The starting design is an antibody Fv, a heavy chain (HC) paired with a light chain (LC), set against a bacterial ribosome silencing factor. All the structures and binding outcomes here come from computation; none has been measured.

Target sequence: MGCKEYKSIKMTKTTNPKKISLMLVEELAEEVKLINVEKKITWTKNFIIATAQNKTHLRTLRESTKIWLKKNGLEGINPEGSEAESEWSLLDLGDTIIHLMTPAARDYWDIDGLVEECLIVYES

Starting design: VH: QVQLVQSGAEVKKPGSSVKVSCKASGGISSYGALSWVRQAPGQGLEWMGGILLFLGIANYAQKFQGRVTITADESSAYMELSSLRSEDTAVYYCATDEDDSSLINLDYWGQGTLVTVSS VL: DIQMTQSPSTLSASVGDRVTITCRASQNIYDYLAWYQQKPGKAPNLLIYKASTLHTGVPSRFSGSGSGTEFTLTISSLQPDDLATYYCQQNYSRDTFGQGTKVEVK

Predicted complex (target, then binder):
């Protein structure tokens, strides 16, 4: 189990994670993957992993995702995440966790390796 | 402000294992990272590995791959080093990396745990 | 593994001197470099991160510069309190420390 705070306070709501993945691609995120993680992770269904070009682009991707949630009737979901100086921004949507990362963060922590045996639902 | 308190000094025989604990006051952040760094007597700092606390993903220095295991629960992180040798005698530090510094740096350090390996 | 080489290994300087410590990476680490100060018998303290950003509470006489493979820690006017060993650290990929620079105040 990864995060105790996530399990205690998150509101679970069905999202359309493929549409979020496609929005991230349109916002120029790279190496976007939508992965069903139920084989490895018990407290969520999907990871979306996306690479921002830098910390500024990561902030923009985070804001674009929040705007997308509002436009799609999901404004009640309050994704947790660090402020904009992070190399890794996490957005917790309940059934889907979005990982927005700089290239350095993605290589350093190798989150792709954590879920490598899981089903890739979409890959850009 | 995070305060890290480590378990006490240990004396171990070659071939055995040691598990050092590191407790964070107020619990461990969902987005923080924690590293283990050791320092042999009179020597420099040596990063052993770290853990991304939210996901439980550990990353290890190649030198220690296969001998070190880094884990965490809600209040503490642990470093277990197996197949101990005399050259593993060192002070072992835990140090944390807050949310905004997941790839930046080790802001807060524990007091250190002396592990002595001798026959 | 990315190797970090510091120079000099030891340095002796007078109070008020400008002190420069150099750190070289074996490959491009961009600006993913930190500097630490360690006083005898104590845990290290963060001085500078992201090559040039001064950590909270660190005196302004400390500064960092560089990117890519060459980095410098500068103490503009050495003080007696700066007796310590200084380490650079890359955190671009599987952190590594330089071997340290011991600064002695004369």
């Amino acid at each position: 189990m990864g995060c105790k705070e996530y399990k205690s306070i998150k509101m679970t709501k069905t999202t359309n994670p493929k549409k979020i993945s496609l929005m991230l691609v349109e916002e120029l995120a790279e190496e976007v993957k939508l992965i069903n993680v139920e084989k490895k992770i018990t407290w969520t269904k999907n990871f979306i992993i996306a690479t921002a070009q830098n910390k500024t682009h990561l902030r923009t991707l985070r804001e674009s995702t929040k705007i997308w949630l509002k436009k799609n009737g999901l404004e009640g979901i309050n994704p947790e995440g660090s402020e904009a100086e992070s190399e890794w921004s996490l957005l917790d949507l309940g059934d889907t966790i979005i990982h927005l990362m700089t290239p350095a963060a993605r290589d350093y922590w190798d989150i792709d390796g954590l879920v490598e045996e899981c089903l890739i639902v979409y890959e850009s | 402000q995070v305060q890290l308190v480590q378990s006490g000094a240990e004396v171990k025989k070659p071939g055995s294992s040691v598990k050092v604990s590191c407790k964070a006051s107020g619990g461990i952040s969902s987005y923080g990272a924690l590293s283990w760094v050791r320092q042999a007597p009179g020597q420099g700092l040596e990063w052993m590995g770290g853990i991304l606390l939210f996901l439980g993903i550990a990353n290890y220095a190649q030198k220690f791959q296969g001998r070190v295991t880094i884990t965490a629960d809600e209040s503490s992180a642990y470093m277990e080093l197996s197949s101990l040798r005399s050259e593993d005698t060192a002070v072992y530090y835990c140090a944390t990396d807050e949310d905004d510094s997941s790839l930046i740096n080790l802001d807060y350090w524990g007091q250190g745990t002396l592990v002595t390996v001798s026959s | 593994d990315i190797q970090m080489t510091q120079s000099p290994s030891t340095l002796s300087a007078s109070v008020g001197d400008r002190v420069t410590i150099t750190c070289r990476a074996s490959q491009n680490i961009y600006d993913y470099l930190a500097w630490y100060q360690q006083k005898p018998g104590k845990a290290p303290n963060l001085l500078i991160y992201k090559a040039s950003t001064l950590h909270t509470g660190v005196p302004s006489r400390f500064s960092g510069s560089g990117s890519g493979t060459e980095f410098t820690l500068t103490i503009s006017s050495l003080q007696p309190d700066d007796l310590a060993t200084y380490y650079c650290q890359q955190n671009y990929s599987r952190d590594t420390f330089g071997q340290g620079t011991k600064v002695e105040v004369k």

Residues are numbered sequentially along each chain, not by an antibody scheme. Binder residues are marked HC or LC, and unmarked residues belong to the target.

CDR-H2 lies across a largely hydrophobic patch, where HC Leu52, HC Phe54, HC Leu55 and HC Ile57 together cover Trp43, Trp88, Leu90, His99, Trp109, Ile111 and Leu114. HC Ala33 also meets Trp109, and HC Tyr31 rests on Glu80 and Gly81. Tyr108 forms hydrogen bonds with LC Asp95 and, through its backbone, with HC Asn59. Glu87 lies against HC Leu103, hydrogen-bonds to LC Tyr32 and forms a salt bridge with LC Lys50. This design is the first reference, and each round starts from, and is compared with, the current reference.

## Round 1: HC 103 and LC 32

Asparagine in place of HC Leu103, with tryptophan in place of LC Tyr32, comes out behind in the prediction. Both original residues lie against Glu87, and the tyrosine also reaches Ala104. The variant has no reliable placement on the target, so its contacts are unknown. Lost nonpolar packing or an oversized ring could be responsible. Neither substitution is kept.

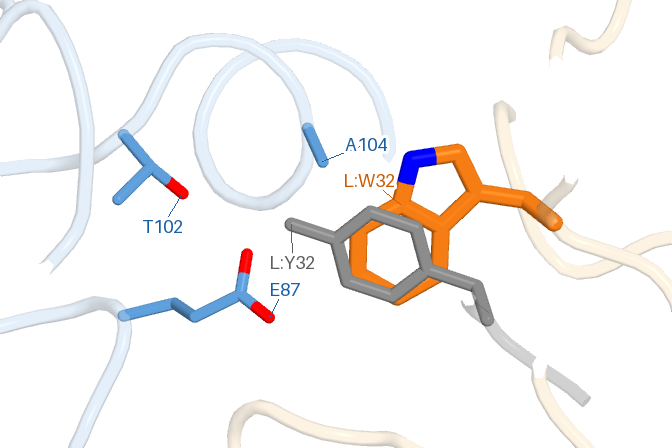
Tryptophan (new, orange) in place of LC Tyr32 (old, gray), with target residues Glu87, Thr102 and Ala104 in blue. The close-ups each come from a single predicted structure, whose polar contacts are dashed; the text follows the consensus of the predictions, so the two can differ.

## Round 2: LC 92 and 95

With tryptophan in place of LC Tyr92 and glutamate in place of LC Asp95, the prediction is about level. In CDR-L3, the tyrosine only grazes Tyr108, whereas the tryptophan rests on Ala104. Glutamate preserves the aspartate's hydrogen bond and packing with Tyr108, which suggests that either acid can serve. The reference stands.

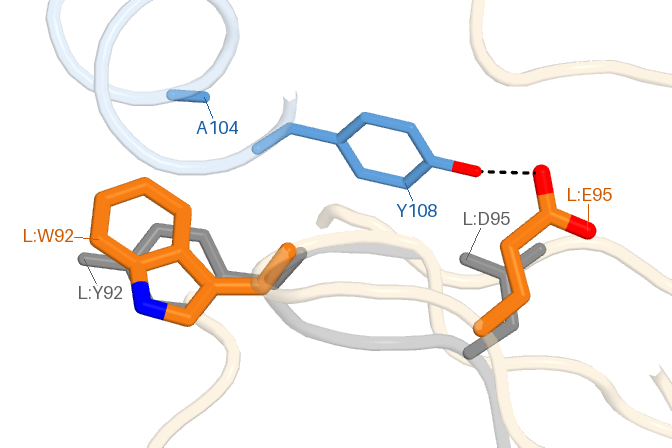
Tryptophan at LC 92 and glutamate at LC 95, beside Ala104 and Tyr108.

## Round 3: HC 54, LC 32 and 91

Methionine in place of HC Phe54, lysine in place of LC Tyr32 and tyrosine in place of LC Asn91 put the design behind in the prediction. Two interface rings disappear, one from Trp43 and Leu90, the other from Glu87 and Ala104, while a new ring arrives near Tyr108. With no dependable model of the complex, their effects cannot be separated. All three are dropped.

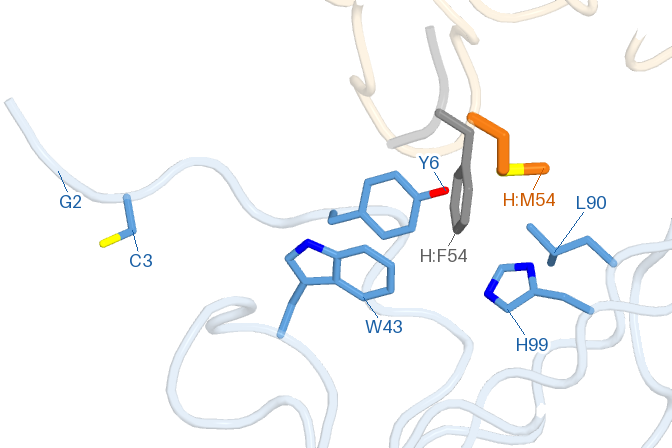
Methionine in place of HC Phe54, with target residues including Trp43, Leu90 and His99.

## Round 4: HC 52, LC 32 and 93

This round has phenylalanine in place of both HC Leu52 and LC Tyr32, and valine in place of LC Ser93. It falls behind in the prediction and is discarded. HC Leu52 fits against Trp88 and Trp109, where a ring might be cramped. But the variant also loses a hydroxyl facing Glu87 and changes a residue bordering Tyr108, and its placement is too uncertain to identify a cause.

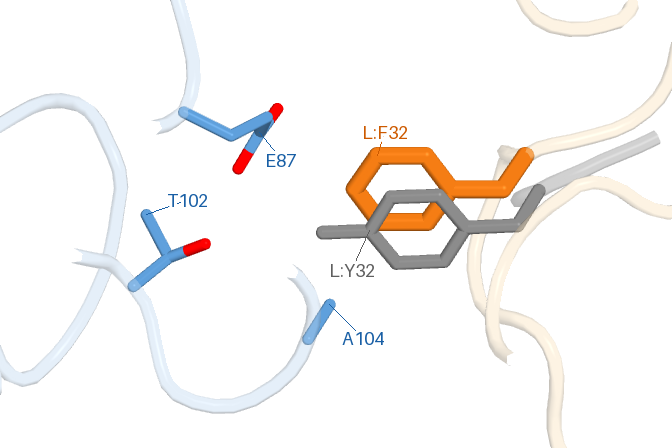
Phenylalanine in place of LC Tyr32, near Glu87, Thr102 and Ala104.

## Round 5: HC 55 and LC 93

Serine in place of HC Leu55 and alanine in place of LC Ser93 come out behind in the prediction, so the reference holds. The leucine sits among Trp43, Trp88, His99 and Ile111, while LC Ser93 merely brushes Tyr108. A small polar side chain in that hydrophobic cluster is the likelier cost, although no trustworthy pose emerges to confirm it.

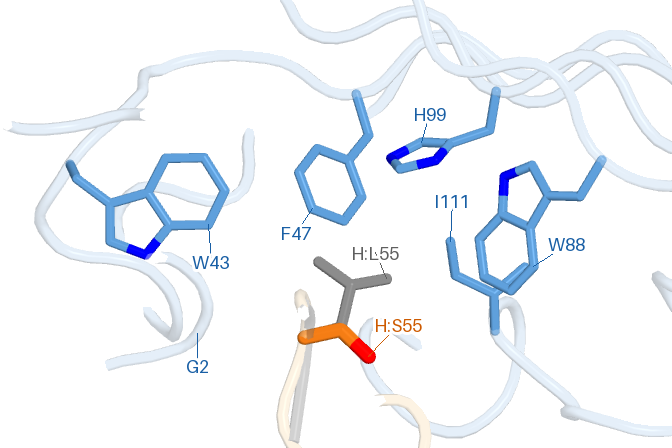
Serine in place of HC Leu55, laid onto the reference pose among Trp43, Phe47, Trp88, His99 and Ile111.

## Round 6: HC 30 and 57

Aspartate in place of HC Ser30 and leucine in place of HC Ile57 come out ahead in the prediction, giving a new reference. Neither residue at HC 30 makes a consistent contact. The leucine keeps Ile111 and Leu114 and adds Trp109, perhaps because branching farther from the backbone suits this surface. The binder also shifts on the target, however, and neither substitution is tested alone.

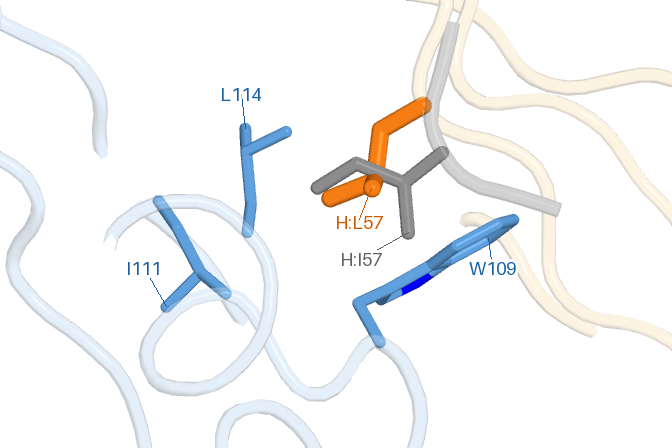
Leucine in place of HC Ile57, beside Trp109, Ile111 and Leu114.

## Round 7: HC 100 and LC 92

Leucine in place of both HC Asp100 and LC Tyr92 moves the design ahead in the prediction, and both are carried forward. In CDR-H3, the aspartate scarcely reaches Ser82, whereas the leucine lies against Glu80 and Trp88. This plausibly extends the hydrophobic interface while removing a negative charge from an acidic neighbourhood.

LC Tyr92, which by now rests on Ala104, gives way to a leucine that only skims Ala104 and Tyr108. Elsewhere, HC Leu55 trades His99 for Leu114. The contacts point toward HC 100, but the result belongs to the pair.

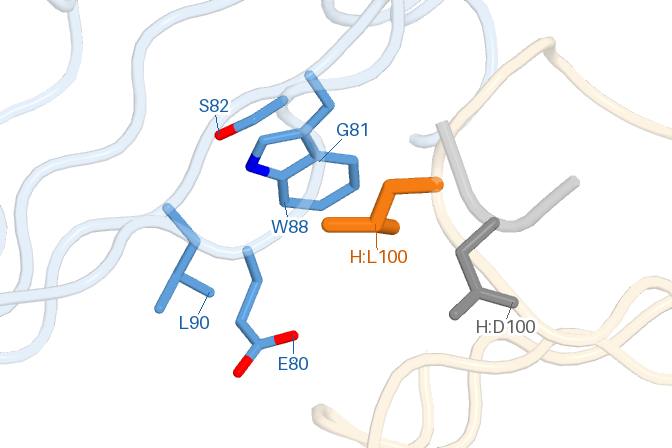
Leucine in place of HC Asp100, with Glu80, Gly81, Ser82, Trp88 and Leu90.

## Round 8: HC 55 and 57

With phenylalanine in place of HC Leu55 and glycine in place of HC Leu57, the design lands far behind in the prediction. The two leucines cover Phe47, Trp88, Trp109, Ile111 and Leu114; the variant finds no convincing pose. Glycine removes a side chain and may loosen the loop, while phenylalanine may overfill its space. Both leucines stay.

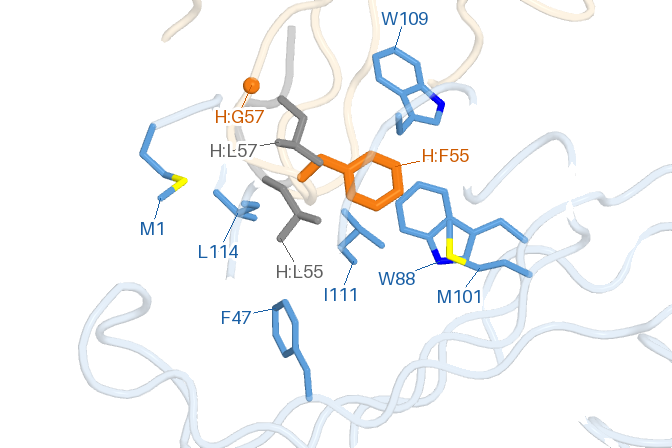
Phenylalanine at HC 55 and glycine at HC 57, laid onto the reference pose near Phe47, Trp88, Trp109, Ile111 and Leu114.

## Round 9: HC 51

Phenylalanine in place of HC Ile51 comes out far behind in the prediction and is rejected. The isoleucine makes only glancing contact with Trp109, too little to explain why the variant cannot be reliably placed. One possibility is that the larger ring disturbs the packing that supports CDR-H2.

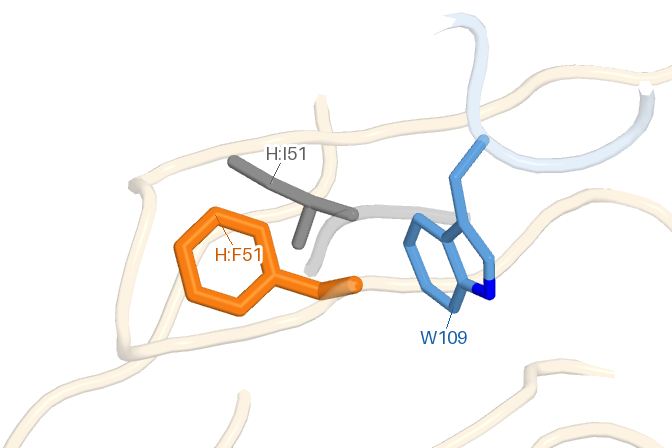
Phenylalanine in place of HC Ile51, near Trp109.

## Round 10: LC 95

Phenylalanine in place of LC Asp95 leaves the design far behind in the prediction. The aspartate lies against Tyr108 and hydrogen-bonds to it; the variant has no settled pose. Since glutamate is tolerated in round 2, the position seems to need a polar partner for Tyr108, which a bulky nonpolar ring cannot supply. The aspartate is retained.

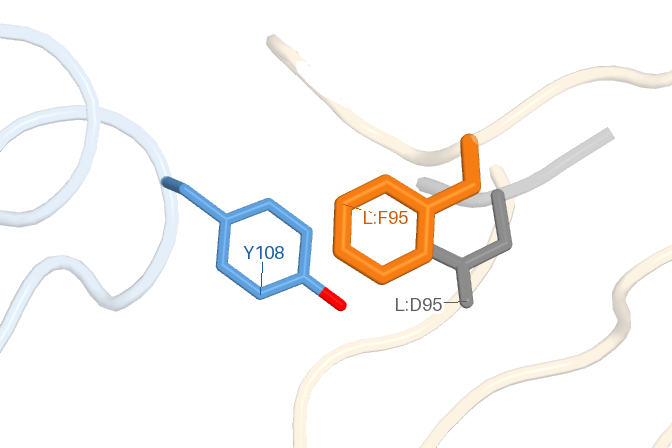
Phenylalanine in place of LC Asp95, beside Tyr108.

## Round 11: HC 58, 99 and 105

Threonine in place of HC Ala58, glutamate in place of HC Asp99 and arginine in place of HC Asn105 together come out ahead in the prediction and enter the reference. The aspartate sits close to the like-charged Glu83, while the glutamate has no persistent contact. The threonine brushes Trp109, and neighbouring HC Asn59 gains packing against Tyr108. HC 105 has no regular partner before or after. Eased repulsion or a closer CDR-H2 fit might contribute, but no substitution is isolated.

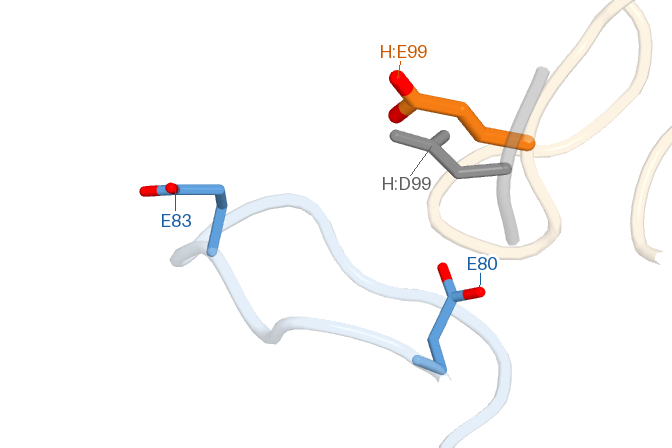
Glutamate in place of HC Asp99, with Glu80 and Glu83.

## Round 12: HC 34

Asparagine in place of HC Leu34 makes essentially no difference to the prediction and is not adopted. Neither side chain steadily engages the target from this CDR-H1 position, which may be why the change in polarity is tolerated.

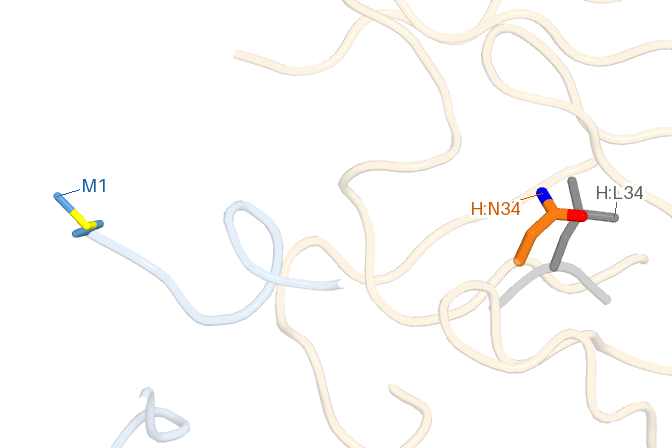
Asparagine in place of HC Leu34, with the target's Met1.

## Round 13: HC 29 and 31

Glycine in place of HC Ser29 and arginine in place of HC Tyr31 finish roughly even with the reference in the prediction, and neither is kept. HC 29 exchanges a faint contact with Lys4 for one with Cys3. The tyrosine now rests on Tyr6, whereas the arginine finds no lasting partner. The binder shifts, and HC Glu99 comes against Glu83. The rearrangement may offset the lost ring contact, or that contact may matter little.

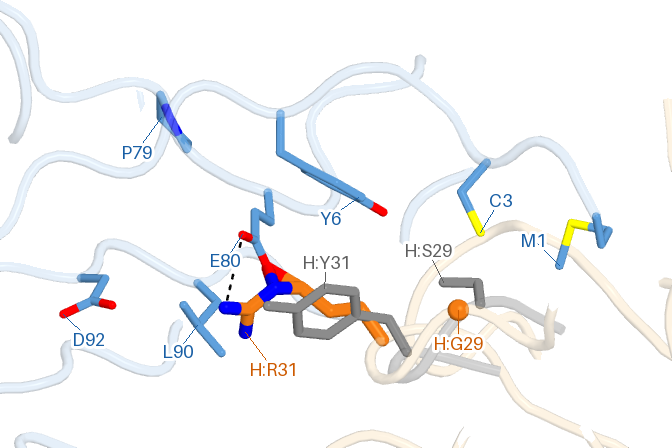
Arginine at HC 31 and glycine at HC 29, with target residues including Cys3, Tyr6 and Glu80.

## Round 14: HC 31 and 101, LC 32

Aspartate in place of HC Tyr31, threonine in place of HC Ser101 and lysine in place of LC Tyr32 come out far behind in the prediction, leaving the reference unchanged. The aspartate forms a salt bridge with Lys4, the lysine forms one with Glu87, and the threonine settles against Ser86, which the serine only grazes. Yet aromatic packing on Tyr6, Glu87 and Ala104 is lost, and the new lysine approaches the positive Lys55. These costs may outweigh the bridges, since exposed charges are already well satisfied by water.

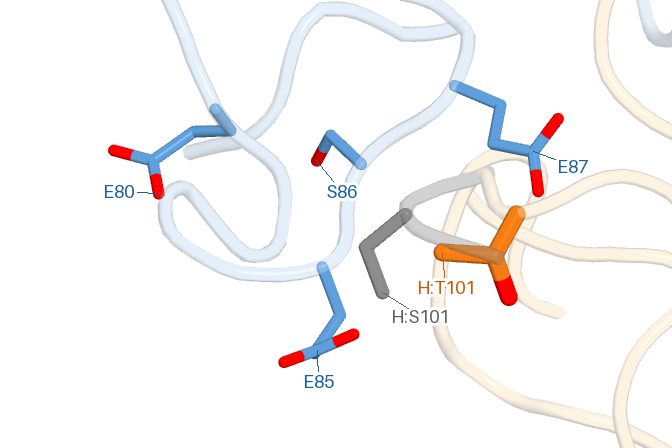
Threonine in place of HC Ser101, with Glu80, Glu85, Ser86 and Glu87.

## Round 15: LC 32

Phenylalanine in place of LC Tyr32, this time alone, comes out ahead in the prediction and is kept. The hydrogen bond to Glu87 goes, but the ring still covers Glu87 and Ala104, suggesting that packing is what matters here. Elsewhere, HC Tyr31 gains Leu90 and HC Leu55 gains Phe47, although HC Glu99 draws near the negative Glu83. The setback in round 4 therefore probably reflects the accompanying substitutions or the earlier background.

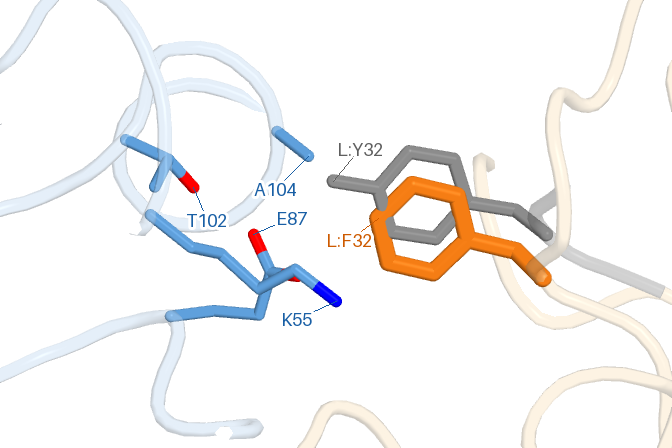
Phenylalanine in place of LC Tyr32, with Lys55, Glu87, Thr102 and Ala104.

## Round 16: LC 91

Aspartate in place of LC Asn91 drops the design far behind in the prediction and is not carried forward. The asparagine hardly touches Tyr108, and the variant has no reliable pose, so contacts do not explain the loss. The two side chains are similar in shape, which makes the added charge a reasonable suspect.

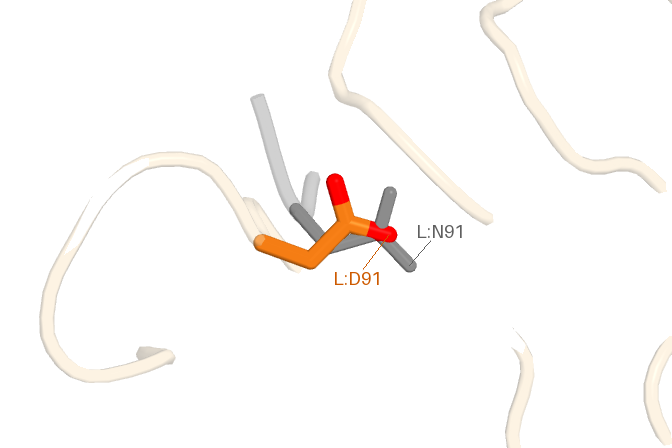
Aspartate in place of LC Asn91, with no target residue close enough to draw.

## The resulting design

The best design is the reference from round 15, far ahead of the start in the prediction and with a confidently modelled interface. It carries HC Asp30, HC Leu57, HC Thr58, HC Glu99, HC Leu100, HC Arg105, LC Phe32 and LC Leu92.

Final design: VH: QVQLVQSGAEVKKPGSSVKVSCKASGGISDYGALSWVRQAPGQGLEWMGGILLFLGLTNYAQKFQGRVTITADESSAYMELSSLRSEDTAVYYCATDEELSSLIRLDYWGQGTLVTVSS VL: DIQMTQSPSTLSASVGDRVTITCRASQNIYDFLAWYQQKPGKAPNLLIYKASTLHTGVPSRFSGSGSGTEFTLTISSLQPDDLATYYCQQNLSRDTFGQGTKVEVK

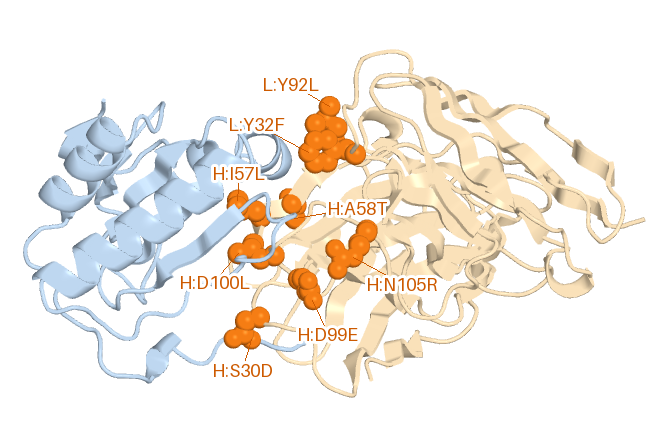
The whole final complex, with the target pale blue, the binder pale orange and side chains that differ from the start as orange spheres.

## What this target wants

The predictions favor hydrophobic cover over the patch around Trp88, Trp109, Ile111 and Leu114. Leucines at HC 52, 55, 57 and 100 supply it, with HC Phe54 alongside on Leu90 and His99, though these positions are tested only in combinations. At Tyr108, they favor an acidic hydrogen-bond partner at LC 95, while HC Asn59 holds the target's backbone. At Glu87 and Ala104, they favor a phenylalanine ring at LC 32, with LC Lys50 providing the salt bridge. HC 29, 31 and 34 appear more permissive.

The predictions argue against phenylalanine at HC 51 or LC 95 and aspartate at LC 91, each very costly alone. Combined substitutions also caution against shrinking the CDR-H2 leucines to serine or glycine, enlarging them to phenylalanine, or putting lysine at LC 32 near Lys55. Overall, they favor preserving well-fitted nonpolar packing over trading it for additional salt bridges.